The surface this nanobody covers is a patchwork of proline-rich loops beside the exposed edge of a strand. Much of it is greasy and offers little hydrogen bonding, but two acidic side chains sit among the prolines. The target is a DUF1573 domain-containing protein from Bacteroidota. Every structure and every verdict below is computed, not measured at the bench, so whether any of these designs really binds is unknown.

Target sequence: MTPNSPISTGEGDAPVTPVGPTTNMTFDEMTFDFGTVNDGEKVRHAYKFKNTGNEPLIISNATGSCGCTVPQWPQDPIAPGATGEIMVEFDSKNKPGRQTKTVTITANTNPVTTRLTITGEVAGGAAVQ

Starting nanobody: QVQLQESGGGLVQAGGSLRLSCAASGRTDGIILMAWFRQTPGKEREFVAAISLRSGITLYADSVKGRLTISRGNAKNTVSLQMNVLKPDDTAVYYCAAYDFRGNNITRYWGQGTQVTVSS

In silico complex, binder last:
Amino acid sequence: MTPNSPISTGEGDAPVTPVGPTTNMTFDEMTFDFGTVNDGEKVRHAYKFKNTGNEPLIISNATGSCGCTVPQWPQDPIAPGATGEIMVEFDSKNKPGRQTKTVTITANTNPVTTRLTITGEVAGGAAVQ
Amino acid sequence: QVQLQESGGGLVQAGGSLRLSCAASGRTDGIILMAWFRQTPGKEREFVAAISLRSGITLYADSVKGRLTISRGNAKNTVSLQMNVLKPDDTAVYYCAAYDFRGNNITRYWGQGTQVTVSS
Repeated sequence: MTPNSPISTGEGDAPVTPVGPTTNMTFDEMTFDFGTVNDGEKVRHAYKFKNTGNEPLIISNATGSCGCTVPQWPQDPIAPGATGEIMVEFDSKNKPGRQTKTVTITANTNPVTTRLTITGEVAGGAAVQ
Repeated sequence: QVQLQESGGGLVQAGGSLRLSCAASGRTDGIILMAWFRQTPGKEREFVAAISLRSGITLYADSVKGRLTISRGNAKNTVSLQMNVLKPDDTAVYYCAAYDFRGNNITRYWGQGTQVTVSS
């Protein structure tokens, strides 16, 4: 057993199993379908999770697949058994049609990345008559 | 490297109090979180409490909430665990931990542990 091993994000082709103090971040749902919104509407959704492991959960980063998809995540550690949320905002401006966007979360978990999905239909903007 | 030194363990009667201390030394500039874990024979170490050195936010296991208080000590990179209304079930080796965070890399260091024994 290597008690003081670092946790690092992997490089290369395959998911990397982290070494070091890991825990589990369990989401209620990882995909949110916003149905249909009009072009220009902003969609906000909270992805709720629980730290189901035995270590403090530390989220080091979260990034959207595009600038139109912006996550907010807890900056402080989350105790074993405690809950938190990732707030995601999707801006539908100039994005008509079926949209599927992701948020990639980096944390002391196995695997080190977790992906959330926001999806739905953006109705084309109505021409101002 | 980071070295952790615990102190303050001992024998105490049920209902009593004890104060543990932990000091970090060495390359401490990346430590963002210090914590206490405890371990009884035959069981895995379990989380007790933590404090963020950045924000001061404290975290507690449900089993100790309201009885144990983690705080920063007066010295740099020192934390204390005030243990009140102690129960025989609190008997364990208590380990200090420090979480060193550099970019996306998190390293945890352990102290050698200090025994707490609560007599009925």

Numbering runs sequentially along each chain shown, so it won't match Kabat or IMGT. In the starting model, the binder's Leu33 (CDR1) rests against the target's Pro56 and Pro77, and Leu59 (CDR2) covers Pro77 and Ala79. From CDR3, Tyr99 hydrogen-bonds to the target's Glu55, and Ile106 meets Ile58 and Asn108. Each round's mutations are made on the best design so far, the incumbent. They come in groups, so credit or blame usually belongs to the group.

## Round 1: L33N/S55R

L33N puts a polar amide in CDR1, where Leu33 lies on the target's Pro56 and Pro77. S55R puts a long, positively charged side chain in CDR2, where Ser55 hydrogen-bonds to the target's Asp76.

The pair is predicted to impair binding severely, and the starting design stays the incumbent. The model finds no reliable placement for the variant, so there are no new contacts to read. A likely factor is Asn33, whose polar group is a poor match for two prolines. Arg55 should at least attract Asp76, so charge doesn't explain the loss.

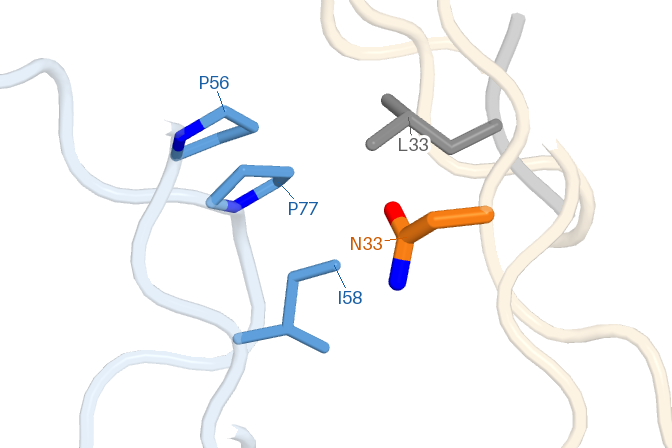
L33N in close-up, with the old side chain gray, the new one orange and the target's Pro56, Ile58 and Pro77 blue. The close-ups each come from a single predicted structure, whose polar contacts are dashed; a bond that most other predictions lack is treated as absent in the text.

## Round 2: I106V/T107S/R108S

All three mutations fall in CDR3. Ile106 touches the target's Ile58 and Asn108, Thr107 has no steady contact, and Arg108 forms a salt bridge with Glu55 while lying against Pro21.

This variant ranks better and becomes the incumbent, even though it gives up the salt bridge. Val106 keeps both of its predecessor's contacts. Ser107 now hydrogen-bonds to the backbone of the target's Val19, and Ser108 pairs with Val19 backbone to backbone. The pose shifts too: the binder's Ile32 reaches Ile58, and Trp110 reaches Pro21. Perhaps the small serines let CDR3 sit close to the Val19 loop.

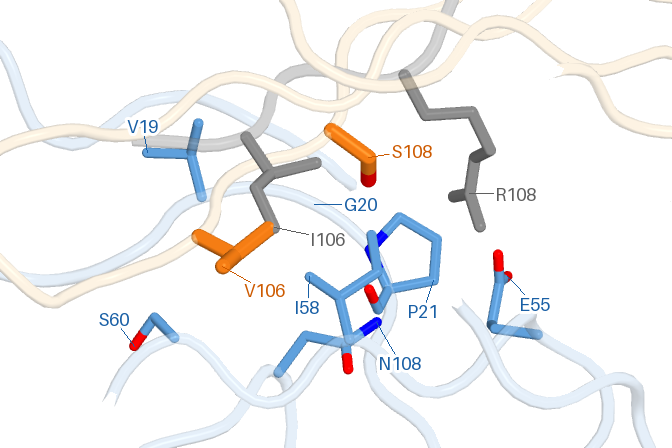
I106V and R108S in close-up, with the target's Val19, Gly20, Pro21, Glu55, Ile58, Ser60 and Asn108.

## Round 3: I57K/F101I

I57K swaps a greasy CDR2 side chain for a basic one at a position that lies against the target's Asp76. F101I trims an aromatic ring in CDR3 that covers Ile58 and Ser60.

The modelled interface improves, and the double mutant is the new incumbent. Lys57 stays beside Asp76, while Ile101 only grazes Ile58 and Ser60. Elsewhere, the binder's Phe37 gains Pro56 and Asn104 gains Asn61. The simplest inference is that a positive charge suits the acidic Asp76 better than isoleucine does, though F101I came along and can't be separated from it.

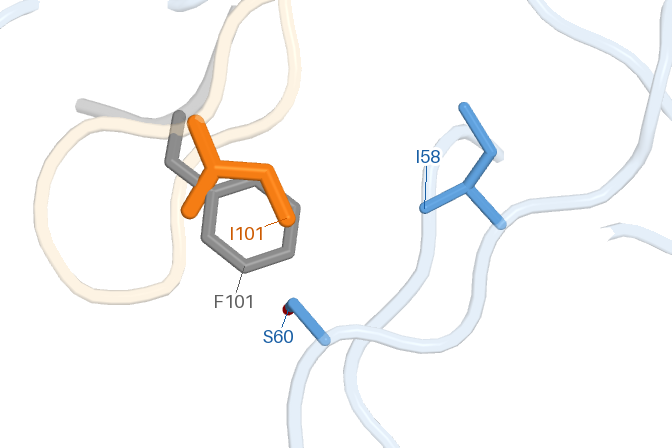
F101I in close-up, with the target's Ile58 and Ser60.

## Round 4: N104R/N105S/S108P

Three more CDR3 mutations. Asn104 bonds through its backbone to the target's Ser60 and rests on Asn61 and Thr106. Asn105 sits on Pro18, and Ser108 holds the backbone pairing with Val19.

The triple mutant is predicted to destabilize the complex badly, so the incumbent stands. Arg104 keeps the Ser60 bond and adds one to Asn61, but Ser105 loses Pro18 and Pro108 has no steady contact at all. The pose moves, and the binder's Phe37 and Tyr99 both come away from Pro56. Proline's rigid ring probably disfavors the backbone pairing at 108.

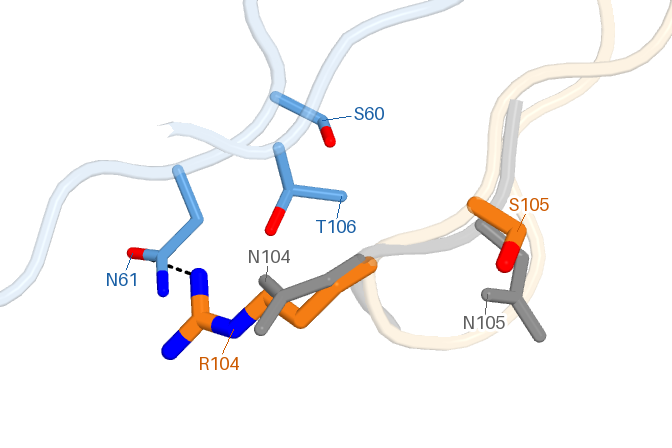
N104R and N105S in close-up, with the old binder laid onto the new pose and the target's Ser60, Asn61 and Thr106.

## Round 5: K57F/S108R

K57F removes the charge that sits against the target's Asp76. S108R restores the starting design's arginine in place of the serine paired with Val19.

Ranking comes out far worse, and the incumbent is kept. Arg108 does recover its salt bridge with Glu55 and its contact with Pro21, and Phe57 still touches Asp76. Yet the binder's Ile32 loses Ile58, Phe37 loses Pro56, and Glu44 loses its hydrogen bond to Asn54. A neutral ring beside an acidic residue is a plausible weakness, and the regained salt bridge evidently doesn't make up for the rest.

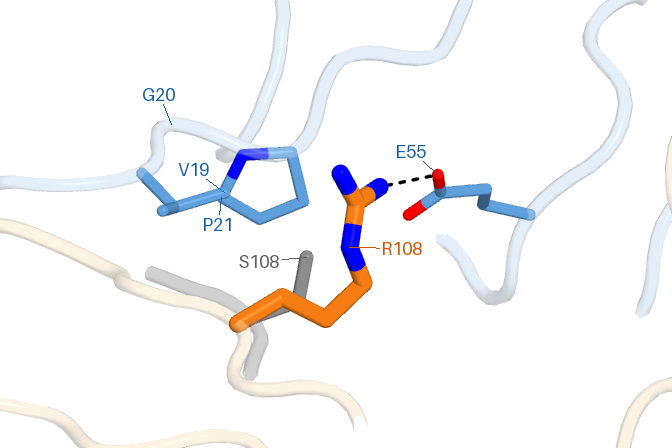
S108R in close-up, with the target's Val19, Gly20, Pro21 and Glu55.

## Round 6: L59Y/S107F/S108W

This round brings in three aromatic residues. Leu59 covers the target's Pro77 and Ala79. Ser107 hydrogen-bonds to the backbone of Val19, next to Ser108's own backbone pairing.

The modelled interface deteriorates sharply, leaving the incumbent in place. Trp108 spreads over Pro18, Val19, Gly20 and Pro21, and Tyr59 bonds to the backbone of Pro77, but Phe107 finds no steady partner. The pose shifts, and the binder's Tyr99 loses its bond to Glu55. Two bulky rings are probably too much where two small serines fitted.

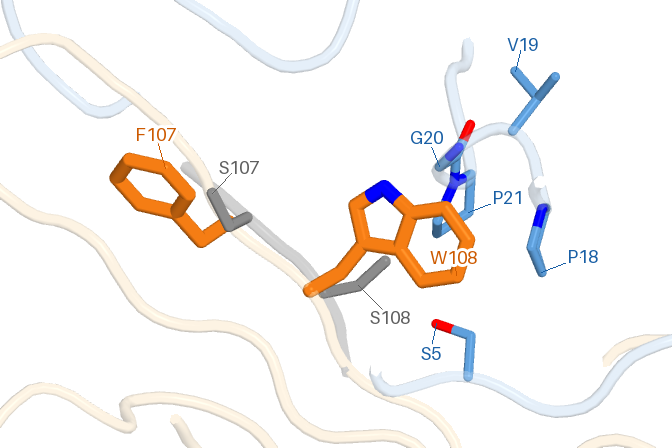
S107F and S108W in close-up, with the old binder laid onto the new pose and the target's Ser5, Pro18, Val19, Gly20 and Pro21.

## Round 7: S55G/Y99E/S108I

S55G removes the side chain that bonds to the target's Asp76. Y99E replaces a CDR3 tyrosine that bonds to Glu55 and lies on Pro56 and Ile58. S108I puts a greasy branch where Ser108 pairs with Val19.

Binding is predicted to be severely impaired, and the incumbent holds. The model can't settle on a trustworthy pose, so the new contacts are unknown. The clearest suspect is Glu99, a negative charge placed where its neighbor on the target, Glu55, is negative too.

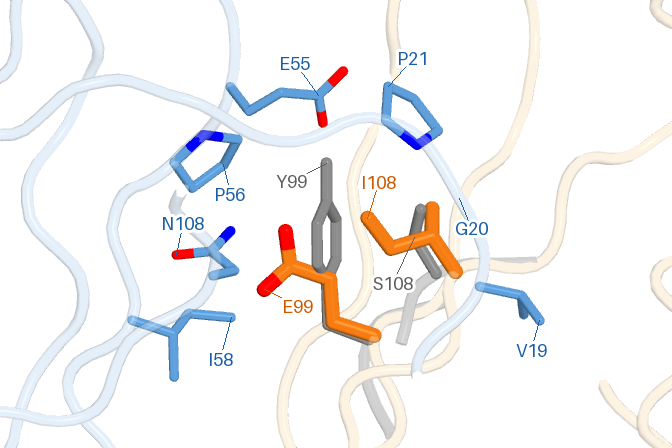
Y99E and S108I in close-up, with the variant laid onto the earlier design's pose and the target's Val19, Gly20, Pro21, Glu55, Pro56, Ile58 and Asn108.

## Round 8: N104S/S108G

Both mutations shrink CDR3 side chains. Asn104 has its backbone bond to the target's Ser60 and touches Asn61 and Thr106, and Ser108 pairs with Val19.

The variant ranks worse, so the incumbent carries on. Ser104 keeps Ser60 and Thr106 but no longer reaches Asn61. Gly108 loses the Val19 pairing and merely brushes Gly20, while the binder's Phe37 drops Pro56. Glycine's flexibility may make the pairing harder to hold.

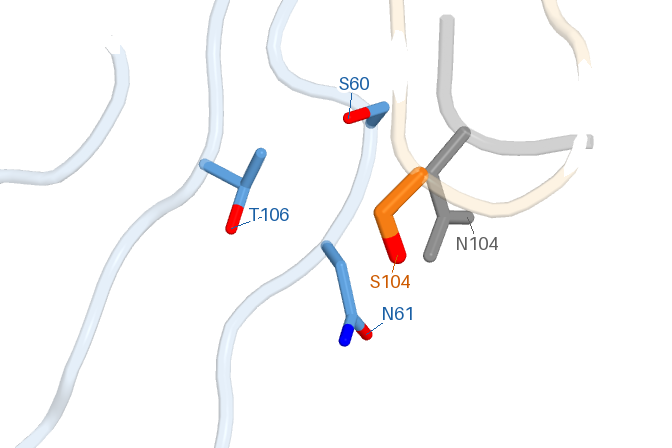
N104S in close-up, with the target's Ser60, Asn61 and Thr106.

## Round 9: I32T/L59I/Y99T

Ile32 (CDR1) touches the target's Ile58, Leu59 covers Pro77 and Ala79, and Tyr99 bonds to Glu55 while lying on Pro56 and Ile58. All three become beta-branched residues, two of them smaller than before.

Together they are predicted to destabilize the complex strongly, and the incumbent is unchanged. Ile59 actually adds Pro56 to its contacts, but Thr32 hardly meets Ile58, and Thr99 has only faint contact with Pro21 and Asn108. The pose shifts, and the binder's Asn104 loses both Ser60 and Asn61. Threonine is probably too small to replace tyrosine's broad ring.

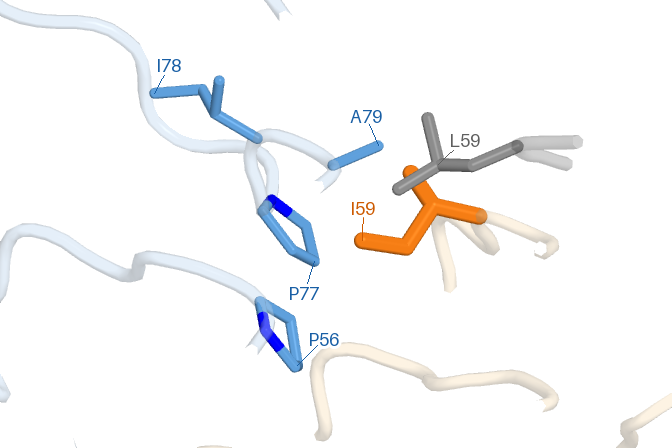
L59I in close-up, with the target's Pro56, Pro77, Ile78 and Ala79.

## Round 10: I32V/G103N/N105L

I32V shortens the CDR1 side chain that touches the target's Ile58. In CDR3, G103N alters a residue with no steady contact, and N105L changes the one resting on Pro18.

Here the complex is predicted to be stabilized, and the variant takes over as the incumbent. Val32 loses its steady hold on Ile58, Asn103 still touches nothing, and Leu105 stays on Pro18. Leucine is a greasier partner for proline than asparagine, which may help, but the contacts barely change and don't settle which mutation matters.

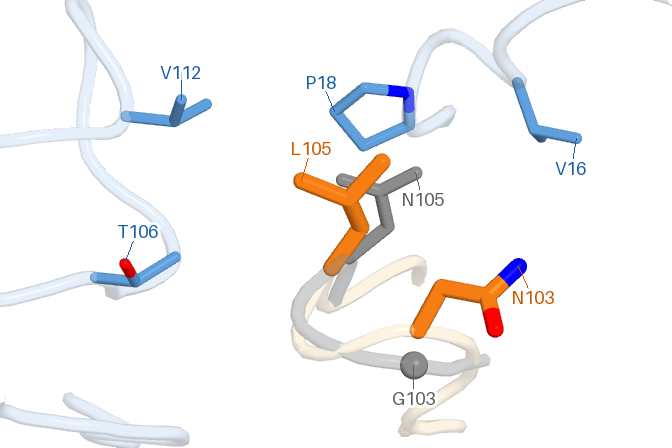
G103N and N105L in close-up, with the target's Val16, Pro18, Thr106 and Val112.

## Round 11: L59Q/Y99H/S108G

Leu59 still covers the target's Pro77 and Ala79, Tyr99 bonds to Glu55 and lies on Pro56 and Ile58, and Ser108 pairs with Val19.

This combination ranks far worse than the incumbent, which remains. Gln59 bonds to the backbones of Pro77 and Ala79, and Gly108 keeps the Val19 pairing. His99, however, touches only Ile58, and the binder's Leu105 and Ser107 lose Pro18 and the Val19 backbone bond. Losing tyrosine's contacts with Glu55 and Pro56 is a reasonable explanation.

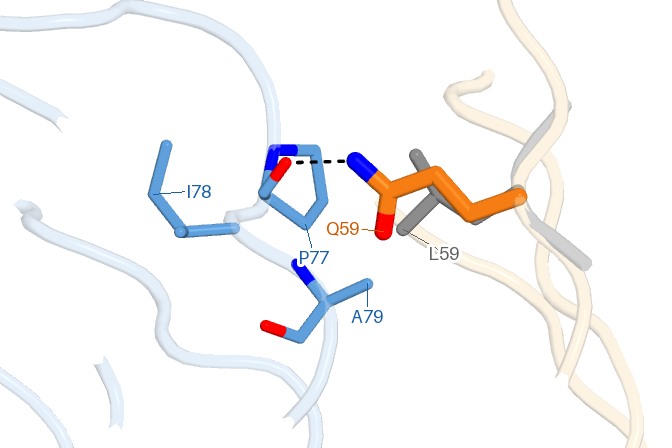
L59Q in close-up, with the target's Pro77, Ile78 and Ala79.

## Round 12: L59M/S108L

L59M trades one greasy side chain for a more flexible one over the target's Pro77 and Ala79. S108L puts a larger greasy residue where Ser108 pairs with Val19.

The result is predicted to impair binding, and the incumbent survives. Met59 adds Pro56, and Leu108 lies on Gly20 and Pro21, but the Val19 pairing is gone. The binder's Lys57 also loses Asp76, and Glu44 loses Asn54. Greasy contact at 108 perhaps doesn't repay those polar losses.

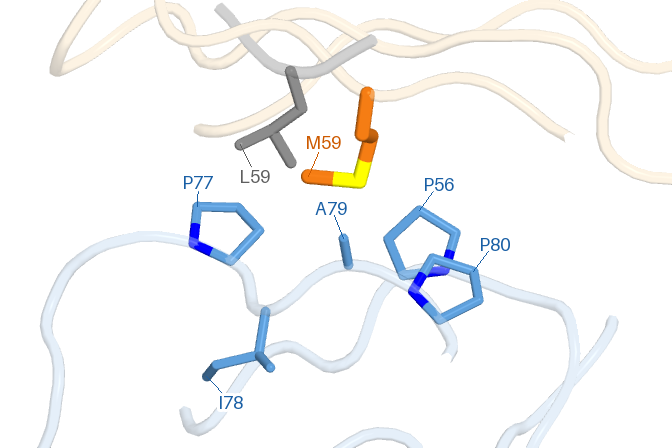
L59M in close-up, with the target's Pro56, Pro77, Ile78, Ala79 and Pro80.

## Round 13: I101V/N104E/L105Y

Ile101 touches the target's Ser60, Asn104 has its backbone bond to Ser60 and rests on Asn61, and Leu105 sits on Pro18.

Predicted binding is about the same, so the incumbent is retained. Val101 moves to Ile7. Glu104 keeps the Ser60 bond and adds one to Asn61, while Tyr105 covers Val16 as well as Pro18. This edge of CDR3 seems tolerant, perhaps because the backbone bond doesn't depend on the side chain at 104.

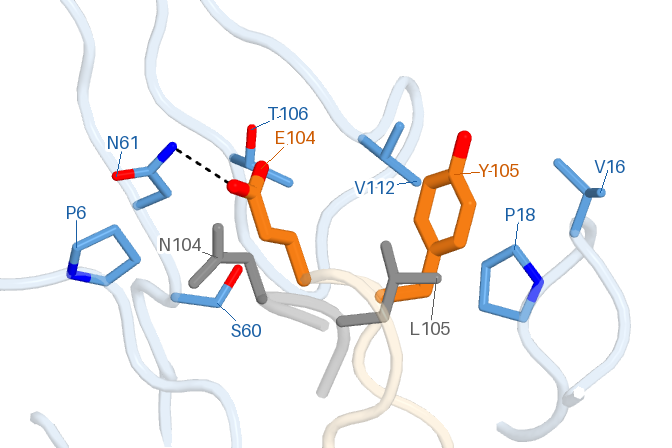
N104E and L105Y in close-up, with the target's Pro6, Val16, Pro18, Ser60, Asn61, Thr106 and Val112.

## Round 14: L33F/L59F/Y109H

Leu33 lies on the target's Pro56, Ile58 and Pro77, Leu59 on Pro77 and Ala79, and Tyr109, late in CDR3, on Val19.

The modelled interface deteriorates, and the incumbent keeps its place. Phe33 trades Pro56 for Asp76, Phe59 trades Ala79 for Asp76, and His109 has no steady contact. The binder's Ser55 loses its bond to Asp76, and Leu105 leaves Pro18. The two larger rings may crowd the Asp76 corner.

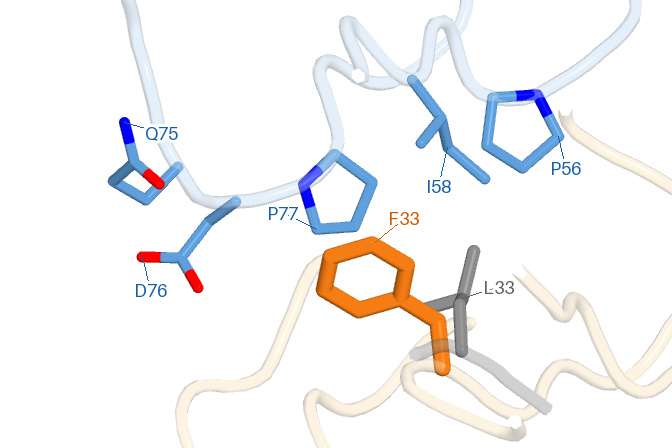
L33F in close-up, with the target's Pro56, Ile58, Gln75, Asp76 and Pro77.

## Round 15: S55E/K57R/N104Y

Ser55 bonds to the target's Asp76, Lys57 lies against the same residue, and Asn104 has its backbone bond to Ser60 and touches Asn61.

The variant ranks level with the incumbent and doesn't replace it. Glu55 of the binder has no steady contact, as expected for an acid facing Asp76. Arg57 forms a salt bridge with Asp76, and Tyr104 keeps the Ser60 bond while spreading over Pro6, Ile7, Ser8 and Asn61. Arginine's gain may offset the lost serine bond.

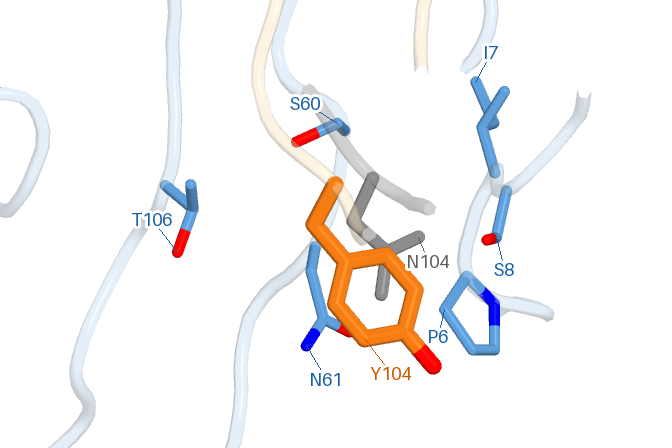
N104Y in close-up, with the target's Pro6, Ile7, Ser8, Ser60, Asn61 and Thr106.

## Where it ends up

The overall best is the round 10 design, which ranks far better than the start. It carries I32V, I57K, F101I, G103N, N105L, I106V, T107S and R108S.

Final nanobody: QVQLQESGGGLVQAGGSLRLSCAASGRTDGIVLMAWFRQTPGKEREFVAAISLRSGKTLYADSVKGRLTISRGNAKNTVSLQMNVLKPDDTAVYYCAAYDIRNNLVSSYWGQGTQVTVSS

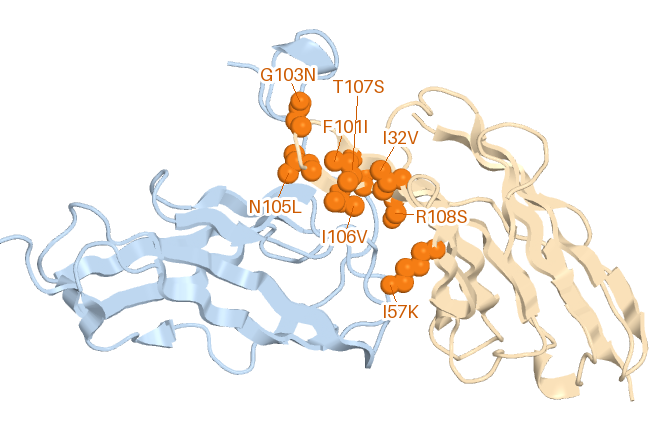
The whole final complex, with the target pale blue, the binder pale orange and the side chains that differ from the start shown as orange spheres.

## What this target wants from a binder

The predictions favor a greasy center. Leucine at 33 and 59 suits the target's Pro56, Pro77 and Ala79, and every replacement tried at either position ranked worse, though always in company. Tyrosine at 99 looks equally valuable, since it combines a ring over Pro56 and Ile58 with a bond to Glu55. Acidic, small and imidazole substitutes all came in losing groups.

Beside Asp76, a basic residue at 57 is favored, with lysine and arginine both acceptable and phenylalanine doubtful. Serine at 55 adds a bond there but may be dispensable if 57 compensates. Near Val19, small serines at 107 and 108 are favored. Proline, arginine and bulky or greasy residues at 108 all fared worse in combination, and so did glycine.

Positions 101, 104 and 105 look more forgiving: valine at 101, glutamate or tyrosine at 104 and tyrosine at 105 held level. What to avoid, on these predictions, is polar groups against the prolines, acid near Glu55, and bulk against the Val19 loop.